The target is a flavodoxin-like domain-containing protein from Thermoprotei, and the chain used here may be one domain of it.

Target sequence: MPKLKKIILVTATHHPYHNLWSKLAEEIASKHNVELEVKHEDYVFLIEHGDTDEYGMAWVPQILAEFDDGTIKVLLSQLPLNEALQPDAEKAIEIMTEKIKKYEGKS

The site combines a helical surface, formed by Y43, V44 and I47, with loop residues A12, H14, H15, P16, E41, D53 and the stretch from Y55 to V60. The binder is a nanobody of 117 residues, numbered sequentially along its chain rather than by an antibody scheme.

Starting design: EVQLVESGGGLVQPGGSLTLSCAASGFTISNNIMAWYRQAPGKKRELVAFILSWGKAYYMDSVKGRFTISRDNAKNSVYLQMNSLRAEDTAVYYCAAFNPFGTVLSWGQGTLVTVSS

Computed backbone of the complex, before any changes:
């Protein structure tokens, strides 16, 4: 069964939520004891491995996971919102944790 | 009204060159990602190249080394220099504008490029 190898954040430093996305990526990597790789405006990487729109353009930021079998999966490409319509960091961590479990073959 | 208008398409021989232009009106492109797409007959529209608001350009592998995207924010315009054209570059070429982080805002109507001997 594939095991999580690293977390990859693709971001832009001038994005309004860059600091929040960076903290989320650091937290999920720390939670799983894996390294964090940060890529800056690497749209080619995201076109190949990330979420894209219907015409194939990617957006930033996104957080992805690389597994030891070489597969790369999106963990988060949109921030969840709480009841006050603000970014929900706890929910974001839950979403990414659940996806990591799913990709490792655990529920 | 927000508009993107492409121009510069035409008939060119293999190995030839063309410059496409995209003029924006109704908005200022200075904070936008600008892109060129193309659609060959019977095919889906595909990304060709894009350029970030500060001028960093990216290219799909099929055109890398042959095409150059550029922007002139003062003229509110984007350009695609196409060199070493091949028959498979034949398509309608579309200009597109995106917000600074990759979400599409507007499409042009297209300009036809035909590469044929």
């Amino acid at each position: 069964m594939p095991k999580l190898k690293k977390i990859i954040l693709v971001t832009a430093t001038h994005h309004p939520y860059h600091n929040l996305w960076s903290k989320l990526a650091e937290e999920i990597a720390s939670k799983h004891n894996v390294e964090l790789e940060v890529k800056h405006e690497d749209y080619v990487f995201l076109i190949e491995h990330g979420d894209t729109d219907e015409y194939g353009m990617a957006w930033v930021p996104q957080i992805l996971a690389e597994f030891d079998d070489g597969t790369i999966k999106v963990l988060l490409s949109q921030l969840p919102l709480n009841e006050a319509l603000q970014p929900d960091a706890e929910k974001a961590i839950e979403i990414m944790t659940e996806k990591i479990k799913k990709y490792e073959g655990k529920s | 009204e927000v508009q993107l208008v492409e121009s510069g398409g035409g008939l060119v021989q293999p190995g030839g060159s063309l410059t496409l232009s995209c003029a924006a009106s109704g908005f200022t492109i200075s904070n936008n990602i600008m892109a060129w797409y193309r659609q060959a007959p019977g095919k889906k529209r595909e990304l060709v190249a894009f350029i970030l608001s500060w001028g960093k350009a990216y290219y799909m592998d099929s055109v890398k080394g042959r095409f150059t995207i550029s922007r002139d924010n003062a003229k509110n315009s984007v350009y695609l220099q196409m060199n070493s054209l091949r028959a498979e570059d034949t398509a309608v070429y579309y200009c597109a504008a995106f917000n600074p982080f990759g979400t599409v805002l507007s499409w042009g109507q297209g300009t036809l490029v035909t590469v044929s001997s």

All structures and outcomes here are computed, and none has been measured. Each mutant is built on the incumbent, the best design so far, and compared with it.

The first mutant combines F50K and Y58W in CDR2. The starting design cannot be placed reliably on the target, so what the old residues touch is unknown. The predicted consequence for complex formation is a loss. The mutant has no dependable pose either, and the effect of the added charge cannot be separated from that of the larger ring.

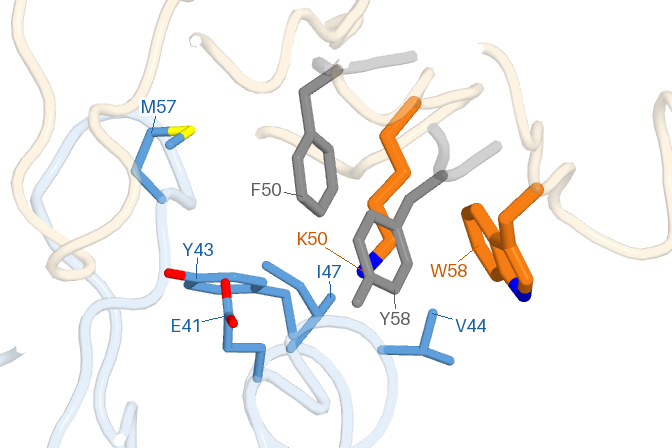
F50K and Y58W near target E41, Y43, V44, I47 and M57, with old side chains in gray, new ones in orange and target residues in blue. Here and below, any dashes link polar atoms that lie close in one sampled model; the description keeps to bonds found in a majority of the models.

Y58F removes a hydroxyl in CDR2, while G102L adds a side chain in CDR3, again at positions with no known partners. With both mutations, the binder is expected to bind less tightly. Its placement stays uncertain, and neither mutation can be blamed alone.

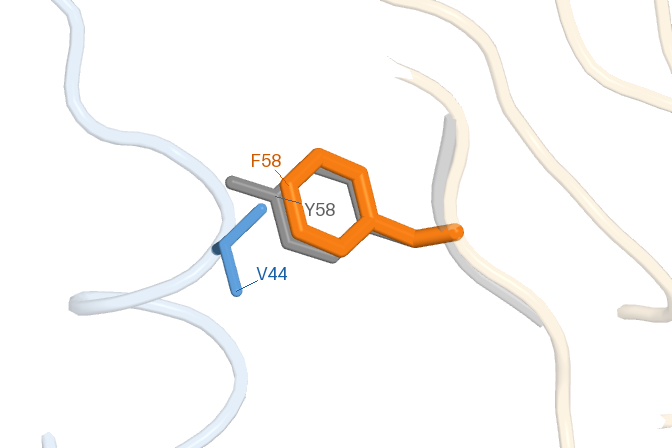
Y58F beside target V44, with the old binder laid onto the new pose.

F50W enlarges a CDR2 ring, and F98I trades a CDR3 ring for a branched aliphatic side chain. Against the incumbent, this mutant loses on predicted affinity. There are no trustworthy contacts, before or after, to explain why.

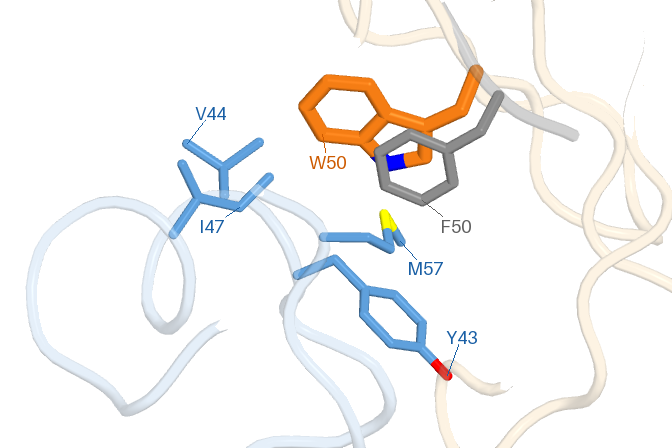
F50W with target Y43, V44, I47 and M57.

G102V puts a small branched side chain on the CDR3 glycine. Placed in the incumbent, it leaves modelled binding about where it was, and it is not kept. Valine appears tolerated, though a tie between two uncertain poses says little about the room available.

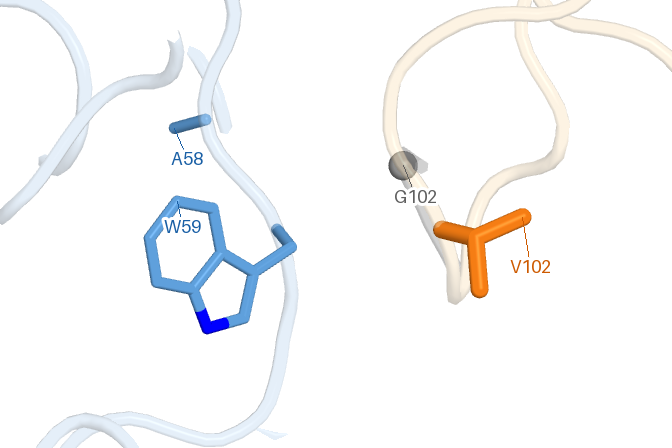
G102V beside target A58 and W59.

F50N and F98Q replace the phenylalanines in CDR2 and CDR3 with polar amides. The model says the pair weakens the interface. Loss of nonpolar surface is a plausible cause, but there is no settled pose to confirm it.

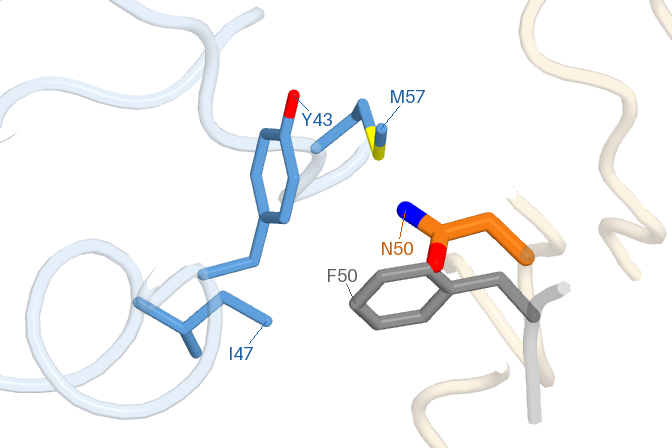
F50N with target Y43, I47 and M57.

F101M exchanges another CDR3 ring, its partners likewise undefined, for a flexible thioether. Upon this mutation, the complex is predicted to form less readily. The pose remains unresolved, but since methionine is also hydrophobic, the ring's shape may matter.

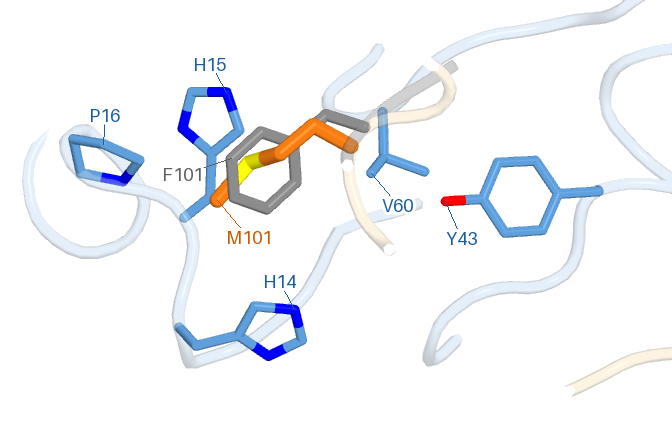
F101M among target H14, H15, P16, Y43 and V60.

I33V shortens a CDR1 side chain by one carbon. The computed result is a loss in binding, with no reliable contacts to account for it. The starting design is still the incumbent.

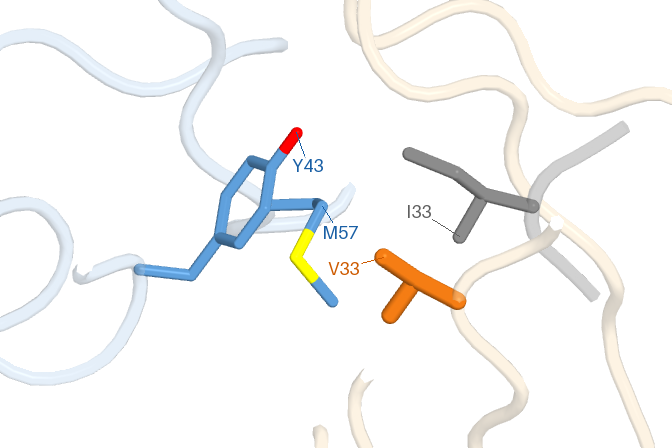
I33V near target Y43 and M57.

W54S replaces a bulky CDR2 indole, whose contacts are unknown, with a small polar side chain. With W54S, the binder is expected to bind more tightly, and this mutant becomes the incumbent. The complex now has a well-defined pose, yet S54 makes no consistent contact with the target. The likely benefit is removal of a tryptophan that hinders docking or distorts its own loop.

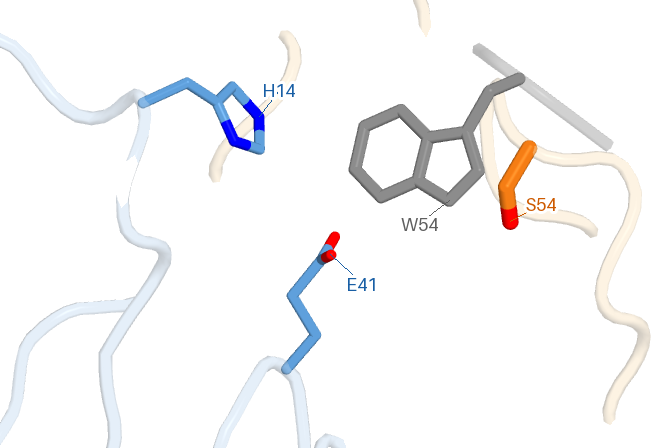
W54S near target H14 and E41.

F101N changes a CDR3 ring that, in the new incumbent, nestles against target A12, H14, H15, P16 and V60, while its backbone hydrogen-bonds to that of V60. The mutant loses heavily on predicted affinity and can no longer be placed with confidence. A small amide probably cannot fill this recess between the target's loops. Together with the methionine result, this suggests a need for a broad, rigid, nonpolar side chain.

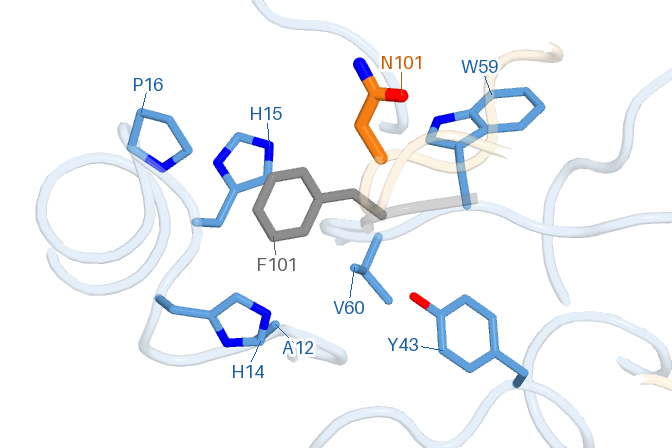
F101N among target A12, H14, H15, P16, Y43, W59 and V60, with the mutant laid onto the earlier design's pose.

I33V is now tried with S54 present, where the CDR1 isoleucine rests against target Y43. It shifts modelled binding sharply for the worse, and the pose becomes uncertain. Valine loses in both backgrounds, plausibly because it falls short of the tyrosine ring that isoleucine reaches.

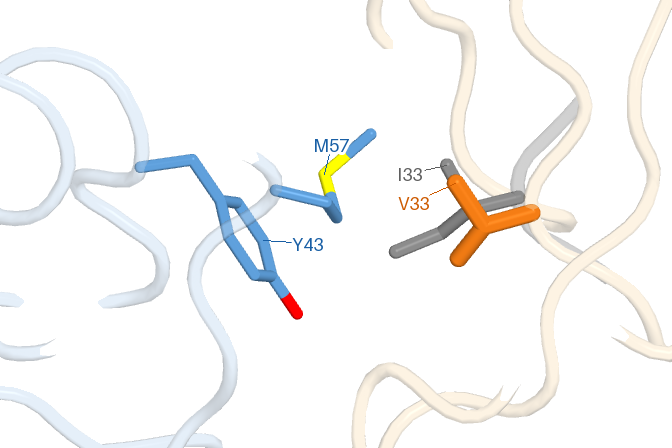
I33V with target Y43 and M57.

L52F puts a ring in place of the CDR2 leucine that lies against target E41 and Y43. According to the model, it weakens the interface. No reliable pose remains, so it is only an inference that phenylalanine is too bulky or rigid for this spot.

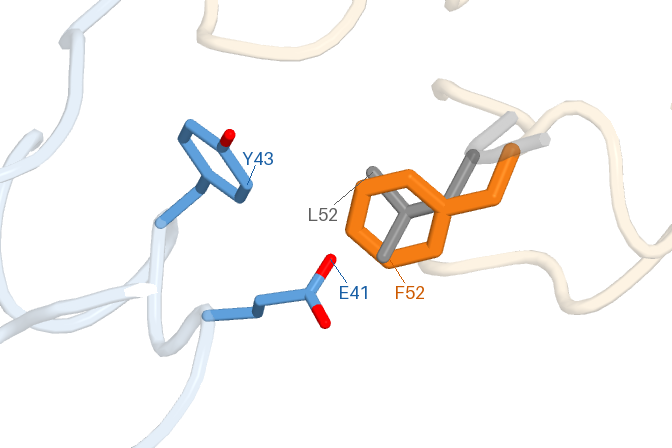
L52F beside target E41 and Y43.

Y58F and N99D come together. In CDR2, Y58 contacts target V44, while N99 in CDR3 has no regular partner on the target. With the pair in place, the complex is predicted to form much more readily, and both mutations join W54S in the incumbent. F58 still meets V44, D99 still makes no lasting contact, and a hydrogen bond from the backbone of binder P100 to target Y43 disappears. These contacts do not explain so large a gain. Phenylalanine may suit the nonpolar valine, and aspartate may influence the shape of CDR3, but neither mutation is tested alone.

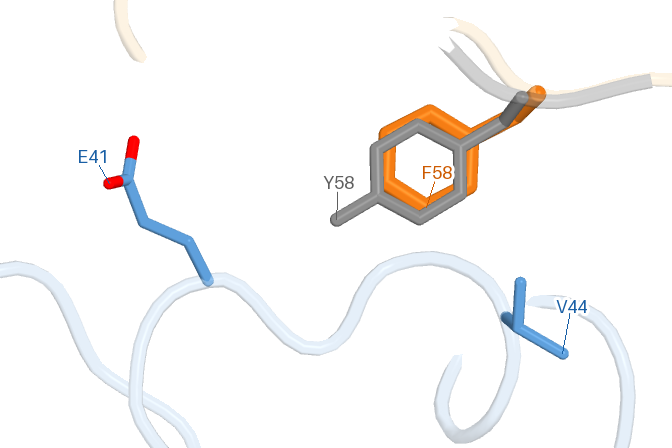
Y58F near target E41 and V44.

F98R puts a positive charge where a CDR3 ring lies on target M57. The predicted consequence is a large loss in binding. R98 keeps contact with M57 and forms a salt bridge with target D53, but binder F101 loses its packing against target A12 and H14 and its backbone hydrogen bond with V60. The arginine seems to pull CDR3 out of position, at a cost the salt bridge does not repay.

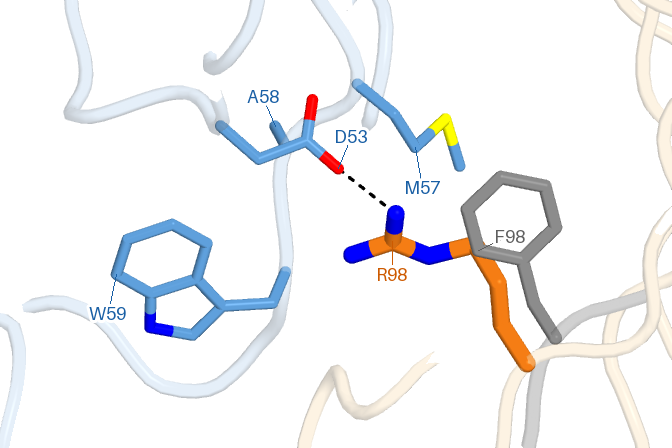
F98R with target D53, M57, A58 and W59.

A35P alters a residue at the end of CDR1 that only grazes target M57. The resulting binder is expected to bind far less tightly. P35 has no persistent target contact, and binder R45 comes away from target Y55, although the bond from binder P100 to target Y43 returns. Proline restricts the backbone and lacks an amide hydrogen, so it may distort the strand that supports this face of the nanobody.

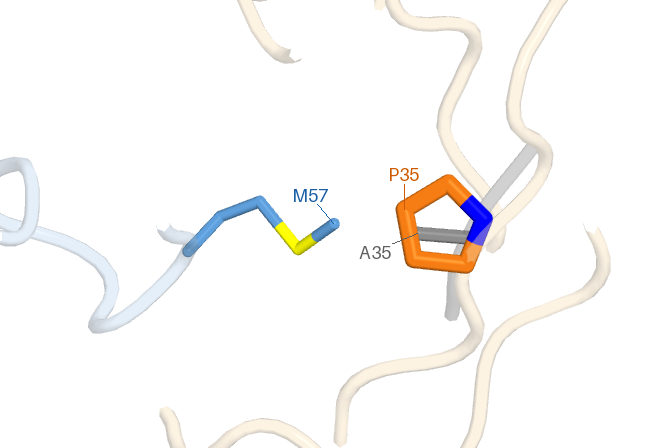
A35P beside target M57.

G102E introduces a carboxylate at the CDR3 glycine, which brushes target Y43, M57, A58 and W59. Against the incumbent, it loses by a wide margin on computed affinity, and its placement becomes unreliable. Valine is tolerated in the starting design, so glycine may not be essential. The likelier problem is a long, charged side chain in close, mostly nonpolar surroundings.

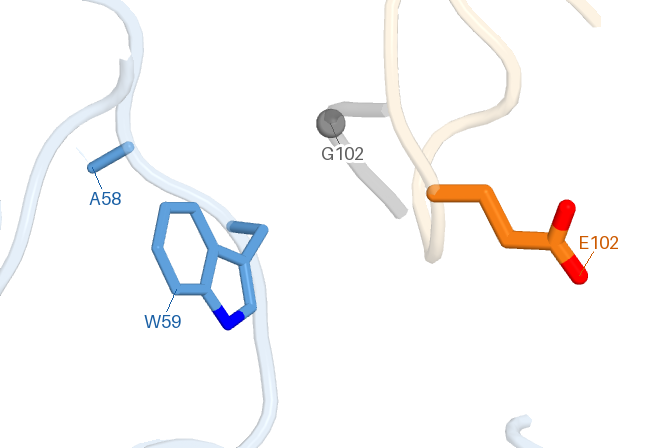
G102E near target A58 and W59, with the mutant laid onto the earlier design's pose.

I33F enlarges the CDR1 residue that leans on target Y43. In the incumbent, it shifts predicted binding unfavorably. F33 reaches target M57 as well as Y43, and the binder's P100 backbone regains its bond to Y43, so added contacts are no guide to the outcome here. With valine also losing, the position appears to favor the size and shape of isoleucine.

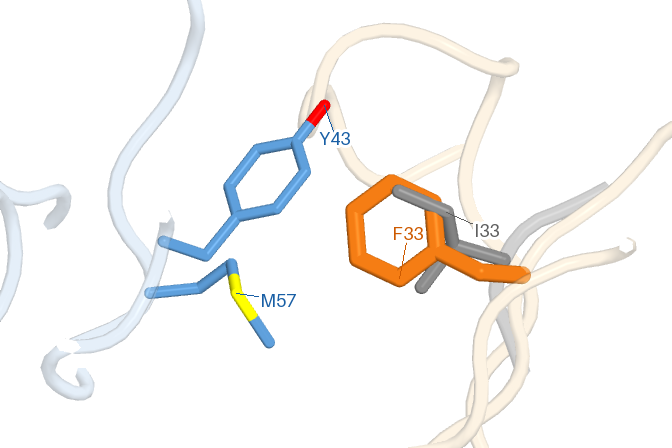
I33F with target Y43 and M57.

L52Y and F101S change the CDR2 leucine touching target Y43 and the CDR3 ring seated among target A12, H14, H15, P16 and V60. The model says they greatly weaken the interface, and it finds no dependable pose. Other substitutions at each position lose on their own, so both the bulk at 52 and the missing ring at 101 may contribute.

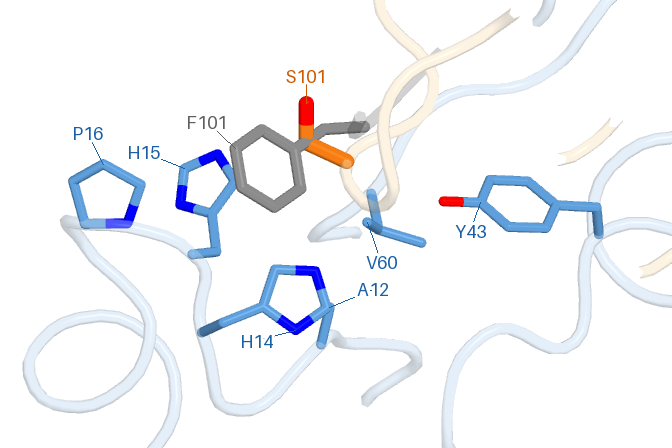
F101S among target A12, H14, H15, P16, Y43 and V60.

F50L replaces a CDR2 ring that spans target Y43, I47 and M57. Upon F50L, the modelled complex forms less readily. Leucine retains only M57, and the binder's framework residue L47 loses its own contact with that methionine. The breadth of phenylalanine probably lets it bridge the target's helix and loop in a way leucine cannot.

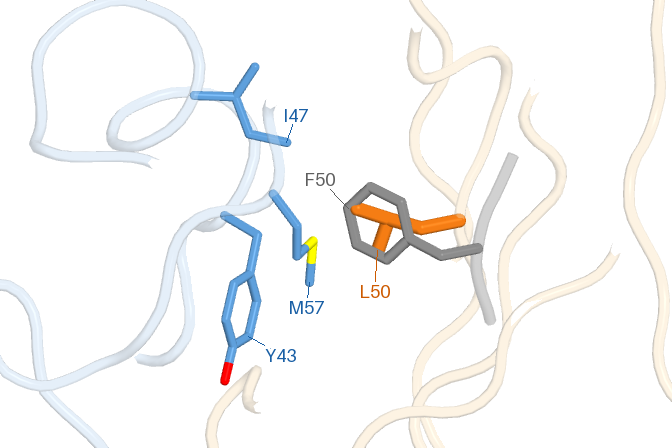
F50L with target Y43, I47 and M57.

V104L lengthens a CDR3 side chain that makes no sustained contact with the target. The predicted consequence for complex formation is a gain, and the mutation is carried forward. L104 lightly touches target D53. Its extra reach may improve the fit at the edge of the site, though such a faint contact is at most a partial explanation.

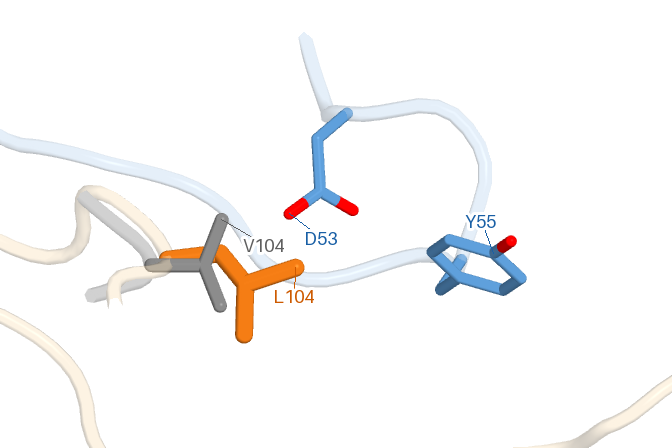
V104L near target D53 and Y55.

The best design overall carries W54S, Y58F, N99D and V104L. It is predicted to bind far better than the starting design, and its interface is modelled with confidence.

Final design: EVQLVESGGGLVQPGGSLTLSCAASGFTISNNIMAWYRQAPGKKRELVAFILSSGKAFYMDSVKGRFTISRDNAKNSVYLQMNSLRAEDTAVYYCAAFDPFGTLLSWGQGTLVTVSS

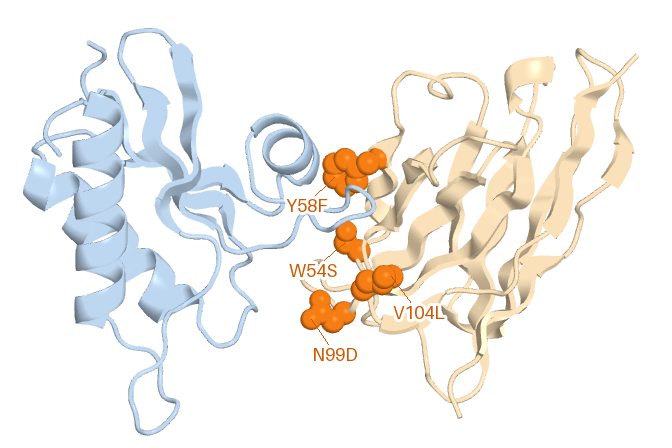
The whole final complex, with the target in pale blue, the binder in pale orange and the side chains that differ from the start as orange spheres.

The predictions favor a largely hydrophobic, aromatic binding face with closely matched side-chain sizes. Binder F101 appears to anchor it, sitting among target A12, H14, H15, P16 and V60 and making backbone hydrogen bonds to Y43 and V60. Target Y43 is also surrounded by binder I33, F50 and L52. Among the residues tried, the preferences are isoleucine at 33, leucine at 52, and phenylalanine at 50, where the ring extends to target I47 and M57. Binder F98 and L47 also cover M57, and F58 covers target V44. The framework residues Y37, R45 and W107 gather on target Y55, although they, like L47, are not tested by mutation.

Around this core, the predictions favor small, polar serine over tryptophan at binder position 54, leucine over valine at 104, and F58 with D99 as a pair. They disfavor giving up the ring at 50, 98 or 101, shrinking or enlarging 33, an aromatic residue at 52, proline at 35 and glutamate at 102. A new salt bridge or hydrogen bond is not expected to help if it comes at the expense of the existing packing.